Mutating a nanobody against the YjcQ protein

The target is the YjcQ protein from Cytobacillus oceanisediminis, possibly one domain of it.

Target sequence: MKNTTGKLKRETRRIANLTRVKKFLGEGKMNRKKLLYSILKEIEQGNEPKQSDYELDDEQWGELAELIRSEGFARNIMIQYADDTVYYVGYHSAKITMSGLEFLEENNAFTKTYKGIKEVRDWLKL

Starting nanobody, numbered sequentially from its first residue: EVQLVESGGGLVQAGGSLRLSCVASGITIRNHEMAWYRQPPGNERDWVATIEFIFKIYADSVKGRFTVSRDNAKNTLYLQMNSLEPEDTATYYCWDSDDDIWGQGTLVTVSS

Predicted complex (target, then binder):
């Protein structure tokens, strides 16, 4: 009886953790798309998305920029490195590419919910 | 050959810190879903932390004390463990979920 109670508590915790990770991974795929959409939409509109708008740390901000560049969604992203680590990312000269415009078109459903950079933190649920 | 190799384990007093490393070879782990698991003596393997893209999530028992990170240039996953407790004693495993590859494990012993 007591051993069964302890096993049940461990199994309940294990299931809860698996459920949390599964939800996290699904939300992560959606949040990746939303981050890309927001950055590219602001670039398309001639705005400069900034790190502080998204509450991302330097590592996160750098990885996001490298993804945008490697996918070819935007050009002229300023990415500066120190010892292979990204330490600065700036979009002040960035221009959206045809691939970036295609991404916006493919994800145009976000137009209904995206209210701009001032509300992006609540929209992303990071 | 594809492998993950953990290191950085050892004996540490409660309240101490350790940083575990998981070096990947034969594959590139950039943008892979990666995780840390641990197996306490005599128990089953427990989830510790997961990183996917720029997003991280932690088991409640380690939240605020442990930090997972990845250095893509070094093809290495890290687990920074702070404020260690005797209950953190376990063999720690690195897992690449995308490829379903486990490392051999590194032992962490936390003495009271």

Everything here is computed, not measured: a prediction model supplied the structures, and the changes in binding reflect how favorably it judged each variant's interface, so whether any of these designs really binds is unknown.

1. The first variant carried two neighboring CDR2 mutations, I57V and Y58D. It was a far poorer predicted binder than the starting design, which stayed the running best. In that design, I57 packed against the target's F24, while the backbone of Y58 hydrogen-bonded to the target's R20. The model could not place the variant with confidence, so its new contacts cannot be read. Since the Y58 bond came from the backbone, losing the tyrosine side chain need not have removed it, and the contacts do not say which mutation did the harm.

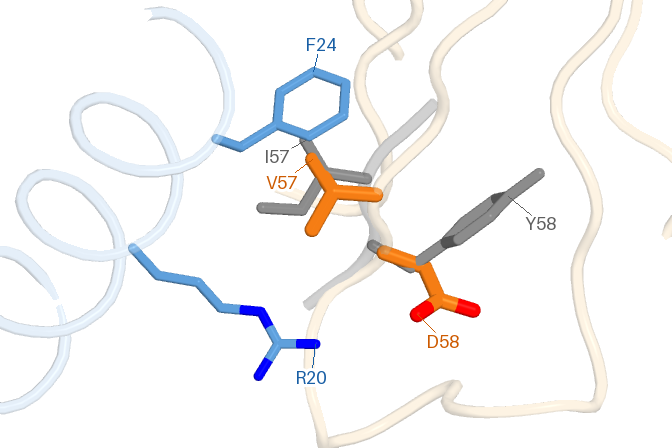
I57V and Y58D near the target's R20 and F24, with old side chains in gray, new ones in orange and target residues in blue. Dashes in these pictures mark polar contacts in a single prediction; the description keeps to bonds found in a majority of the models.

2. The next variant changed only position 57, with I57S. Measured against the running best, it was a far poorer predicted binder, and the starting design was kept. Isoleucine had been resting on the aromatic ring of the target's F24; with serine there, the binding pose was no longer confident. A likely reason is that serine is small and polar, and offers F24 little hydrophobic surface.

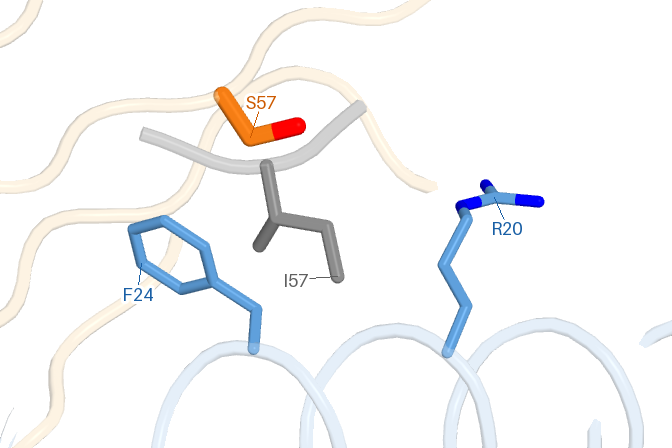
I57S beside the target's R20 and F24.

3. This variant combined two CDR2 mutations, T50E and I54Y. The pair made a far poorer predicted binder, so nothing was carried forward. T50 had only grazed the target's V21, F24 and L25. I54 did more, packing against L56, Q60 and E63 of the target while its backbone hydrogen-bonded to Q60. Neither new side chain was placed reliably. Glutamate's charge probably suits the hydrophobic trio near position 50 badly, but the larger, polar-tipped tyrosine may share the blame.

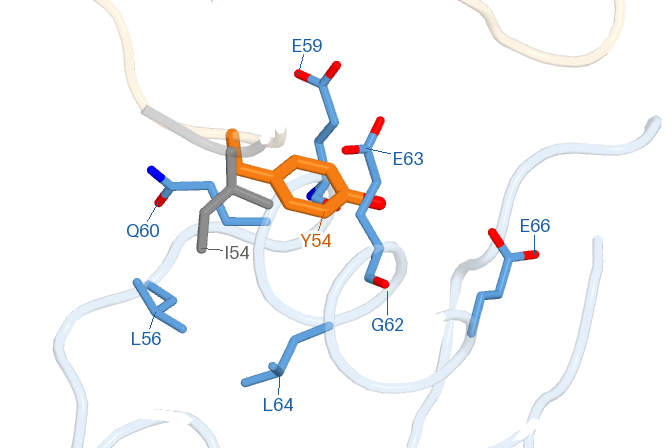
I54Y, laid onto the earlier design's pose, with the target's L56, E59, Q60, G62, E63, L64 and E66.

4. I54V and I57W came together in the next variant. It too was a far poorer predicted binder than the running best, which remained the starting design. Valine is a slightly trimmed isoleucine, and would be expected to fill less of the space by the target's L56, Q60 and E63. Tryptophan is much bulkier than the isoleucine that had packed on F24. The model gave no trustworthy placement for either, so the two effects cannot be separated.

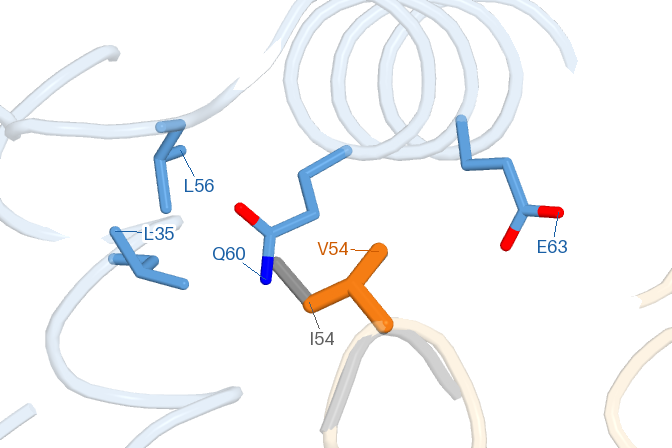
I54V, laid onto the earlier design's pose, with the target's L35, L56, Q60 and E63.

5. Here a single CDR2 mutation, F55H, was tried. The result was a far poorer predicted binder, and the running best did not change. F55 had one of the widest sets of contacts in the interface, touching the target's F24, G28, N31, L35 and L126. With histidine, confidence in the pose was lost. Histidine keeps an aromatic ring, but a smaller and more polar one, which is probably a worse match for neighbors such as F24, L35 and L126.

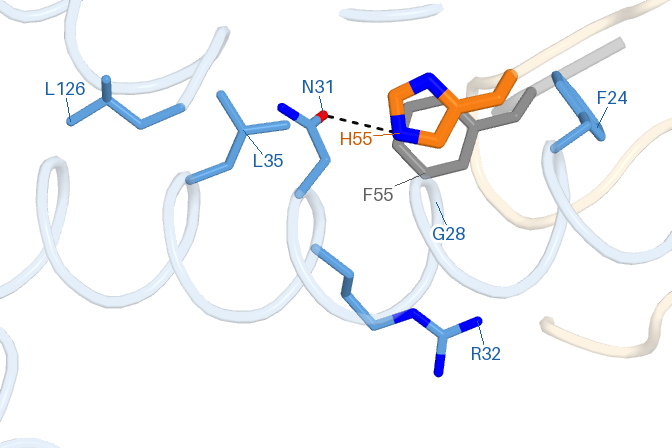
F55H among the target's F24, G28, N31, R32, L35 and L126.

6. The same position was then given a different side chain, F55L. Again the variant was a far poorer predicted binder, and the starting design held its place. Leucine is hydrophobic, as phenylalanine is, yet the model could not settle it confidently among the same target residues. Read alongside F55H, this suggests that neither a ring nor greasiness is enough alone, and that the full phenylalanine side chain matters.

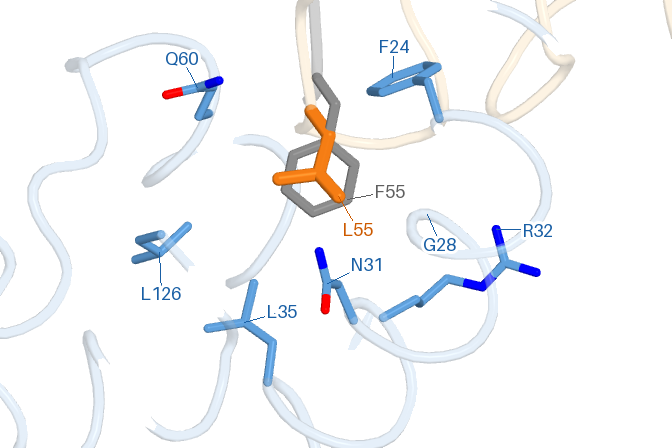
F55L among the target's F24, G28, N31, R32, L35, Q60 and L126.

7. This variant paired E33A in CDR1 with K56I in CDR2. It was a better predicted binder, and both mutations were carried forward into a new running best. E33 had packed on the target's L25, where alanine made only light contact. K56 had formed a salt bridge with the target's E59; isoleucine gave that up and came just within reach of F24. Meanwhile, the binder's E52 gained packing on F24 and G28, and A73 lost its contact with D84. Removing two charges beside a largely hydrophobic patch may have helped, though the pair cannot be split.

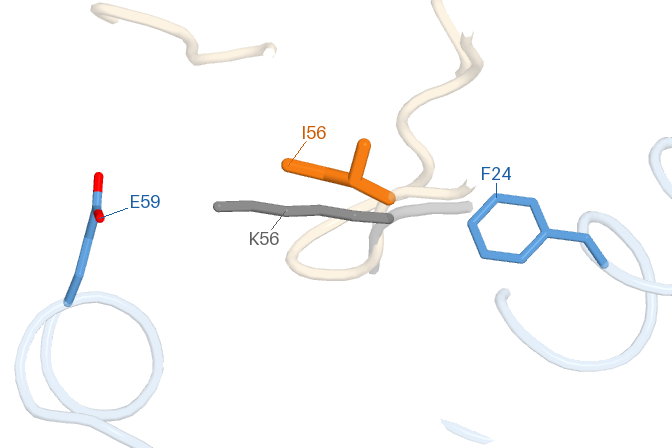
K56I with the target's F24 and E59.

8. T50K, in CDR2, was the only mutation in the next variant. It proved a far poorer predicted binder than the running best, which kept A33 and I56. In that design T50 packed on the target's F24, whereas lysine had no dependable position. Its long, positively charged side chain is probably a poor fit for a spot lined by V21, F24 and L25.

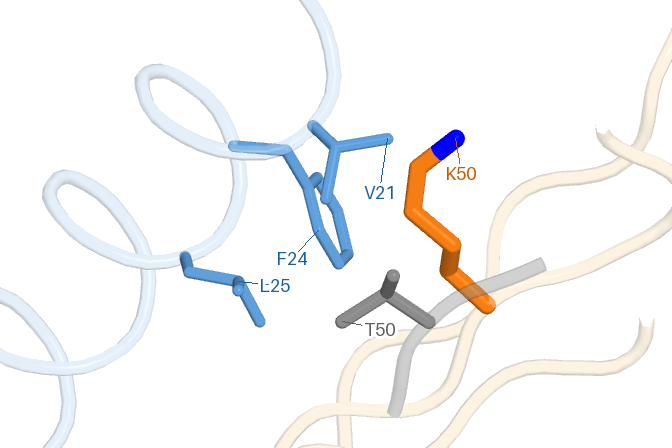
T50K with the target's V21, F24 and L25.

9. Two loops were altered at once, with R30N in CDR1 and F53E in CDR2. The variant was a far poorer predicted binder, and neither mutation was kept. The side chain of R30 had hydrogen-bonded to the backbone of the target's E66, and F53 had packed on the target's R32, L64 and L67. No confident pose emerged for the replacements. Placing a charge where phenylalanine had met two leucines is a plausible cause, but the shorter asparagine may also have contributed.

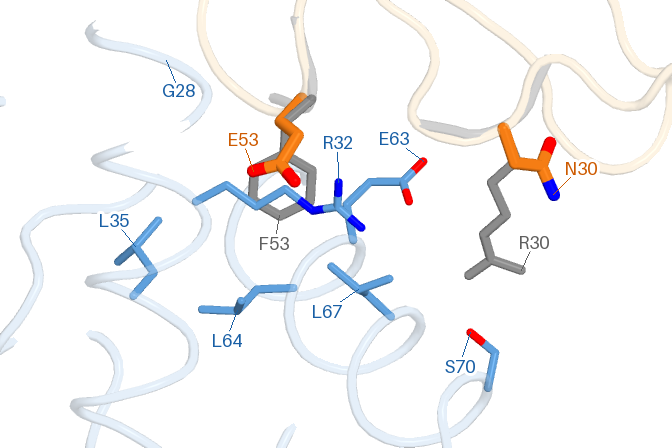
F53E and R30N, laid onto the earlier design's pose, with the target's G28, R32, L35, E63, L64, L67 and S70.

10. I56L swapped one hydrophobic CDR2 side chain for another of the same size. It was a better predicted binder, so L56 replaced I56 in the running best. Contact at the position hardly changed: both side chains only skimmed the target's F24. The one recorded gain lay elsewhere, where the backbone of the binder's N31 now hydrogen-bonded to the target's R32. These contacts do not really explain the improvement.

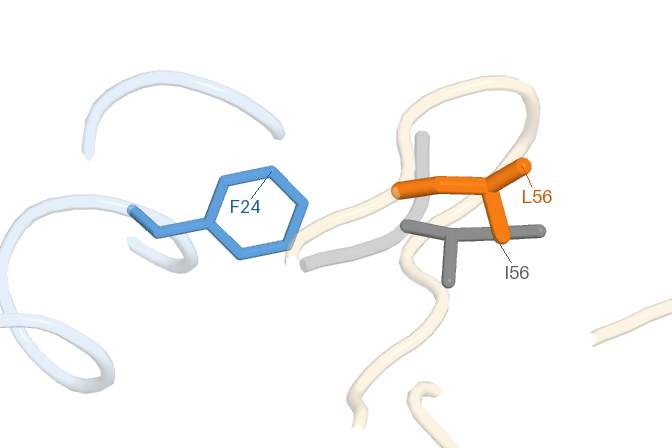
I56L beside the target's F24.

11. The next variant joined L56I, which restored the earlier isoleucine, with I57T. Together they made a poorer predicted binder, though not drastically so, and the running best kept L56 and I57. T57 still packed on the target's F24, but I56 lost steady contact with the target. Around them the interface shifted: T50, E52 and F55 of the binder all left F24, while A33 gained packing on L25, W47 on F24, and D46 a hydrogen bond to N17. With gains and losses mixed, the contacts do not settle the cause.

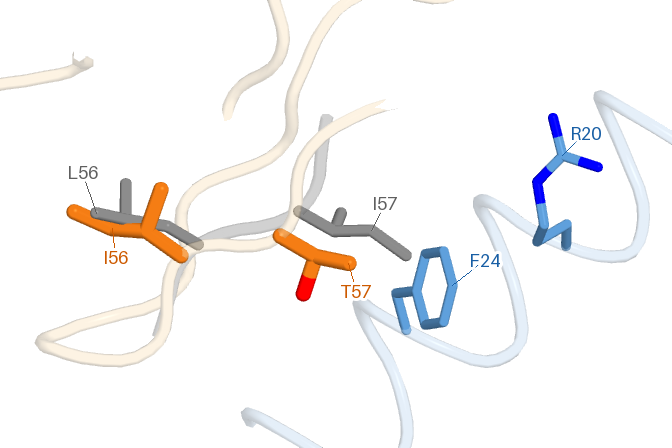
I57T and L56I near the target's R20 and F24.

12. A33E, which returned the original glutamate, was combined with I54V. The outcome was a far poorer predicted binder, and the running best stood. A33 had made light contact with the target's L25, and I54 had packed on L56, Q60 and E63. The model lost confidence in both positions. The starting design had been placed confidently with E33, so glutamate there is not ruinous in every context, and the pairing hides how much each mutation cost.

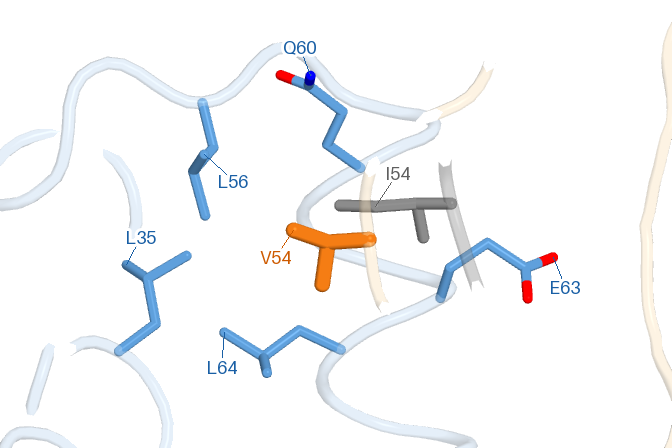
I54V with the target's L35, L56, Q60, E63 and L64.

13. F53L and L56V both exchanged one hydrophobic CDR2 side chain for a smaller one. The variant was a far poorer predicted binder, and was not carried forward. This time the contacts could be followed. L53 still packed on the target's R32 and L67 but lost L64, and V56 only brushed F24, as L56 had. I54 also lost L56 of the target, F55 lost G28, and the N31 backbone bond to R32 disappeared. Less hydrophobic bulk probably loosened the packing, although the shares of the two mutations are unknown.

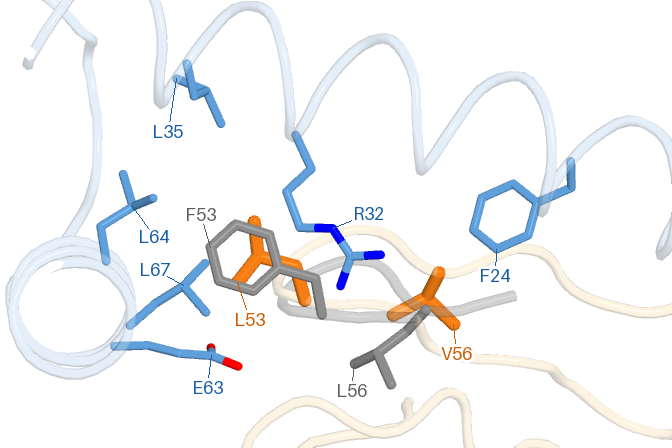
F53L and L56V with the target's F24, R32, L35, E63, L64 and L67.

14. Both CDR2 phenylalanines were changed in this variant, through F53G and F55Y. It was a far poorer predicted binder than the running best, which was retained. F53 had packed on the target's R32, L64 and L67, and F55 on F24, G28, N31 and L126. Neither replacement was confidently placed. Glycine has no side chain with which to cover the leucines, a likely loss; whether the tyrosine would have been tolerated alone remains open.

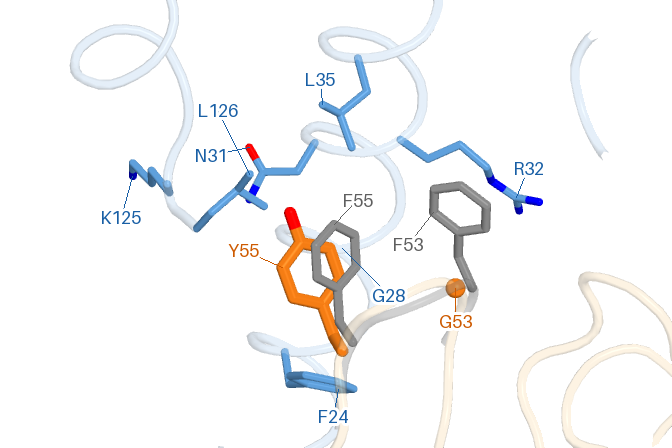
F55Y and F53G, laid onto the earlier design's pose, with the target's F24, G28, N31, R32, L35, K125 and L126.

15. T50P was combined with L56I, again in CDR2. The variant was a better predicted binder, and became the running best with A33, P50 and I56. P50 packed on the target's V21, F24 and L25, where T50 had reached only F24. I56 still barely met F24. R30 gained a hydrogen bond to S70, D46 one to N17, and A33 packing on L25, while E52 and F55 left F24 and I54 left L56. This design equals the variant 7 design plus T50P, and it outranked that one as well, so proline helped in that setting, plausibly through its uncharged, hydrophobic surface.

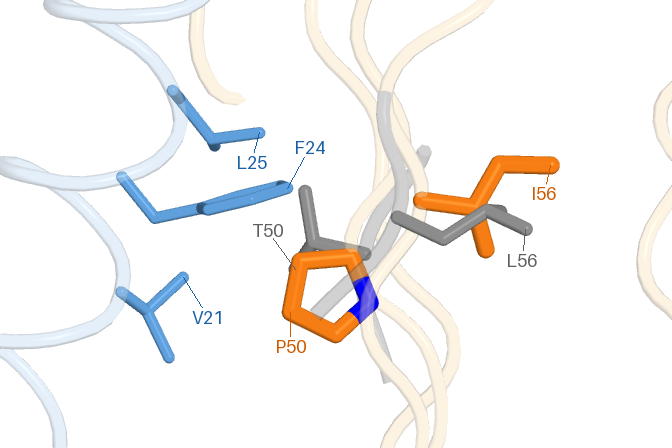
T50P and L56I with the target's V21, F24 and L25.

16. I57T was now tried alone. It was about as good a predicted binder as the running best, and was not carried forward. Threonine, like isoleucine, packed on the target's F24. It is more polar but keeps a methyl group that can still meet the ring, which may be why so little changed.

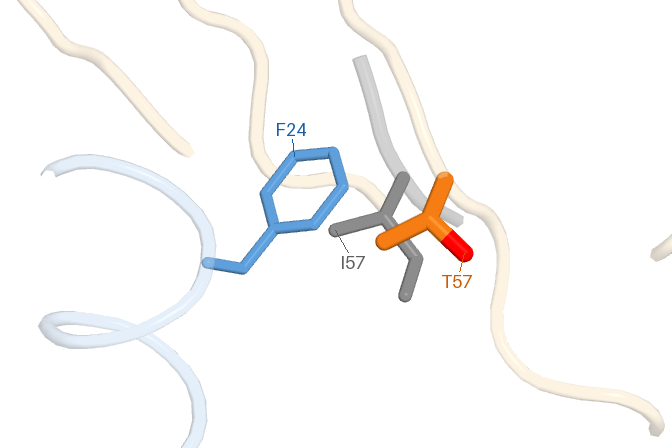
I57T beside the target's F24.

17. The next variant held one CDR2 mutation, I54Q. It was a far poorer predicted binder, leaving the running best intact. I54 had packed on the target's Q60 and E63, and glutamine could not be confidently placed there. The two side chains are similar in length, so the loss of hydrophobic character is the likelier problem.

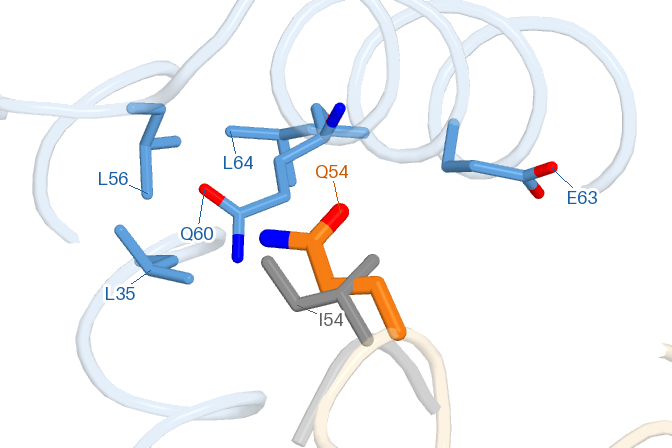
I54Q, laid onto the earlier design's pose, with the target's L35, L56, Q60, E63 and L64.

The best design overall was therefore variant 15, which differs from the start by E33A, T50P and K56I, and is a far better predicted binder than the starting nanobody.

Best design: EVQLVESGGGLVQAGGSLRLSCVASGITIRNHAMAWYRQPPGNERDWVAPIEFIFIIYADSVKGRFTVSRDNAKNTLYLQMNSLEPEDTATYYCWDSDDDIWGQGTLVTVSS

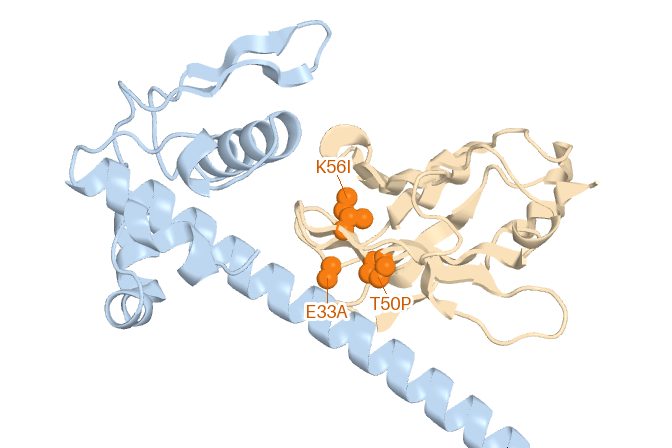
The whole complex, with the target in pale blue, the binder in pale orange and the side chains that differ from the start as orange spheres.

What the predictions favor for this target is a hydrophobic CDR2 whose side chains fit closely. Position 55 is the clearest case: it wants phenylalanine, since histidine and leucine each failed alone. Position 53 also seems to need phenylalanine against the target's L64 and L67, but its replacements were always tested with a second mutation. Position 54 favors isoleucine; glutamine failed alone, while valine and tyrosine failed only in pairs. Position 57 needs a side chain that can pack on F24: isoleucine and threonine served equally well in the best design, whereas serine failed in the starting one.

At position 50, by V21, F24 and L25, proline was favored and lysine was strongly disfavored; glutamate also failed, though in a pair. Position 56 accepts isoleucine or leucine with little contact, and alanine at 33 came in alongside the loss of K56, so their separate merits are unproven. Charge seems better placed at the rim, where the best design's E44, D46, E52 and D98 are predicted to pair with the target's R10, R13, R14, K29 and R32. Those acidic residues were never mutated, so keeping them is a sensible default, not a tested rule. What to avoid is charge or lost bulk in the center of CDR2.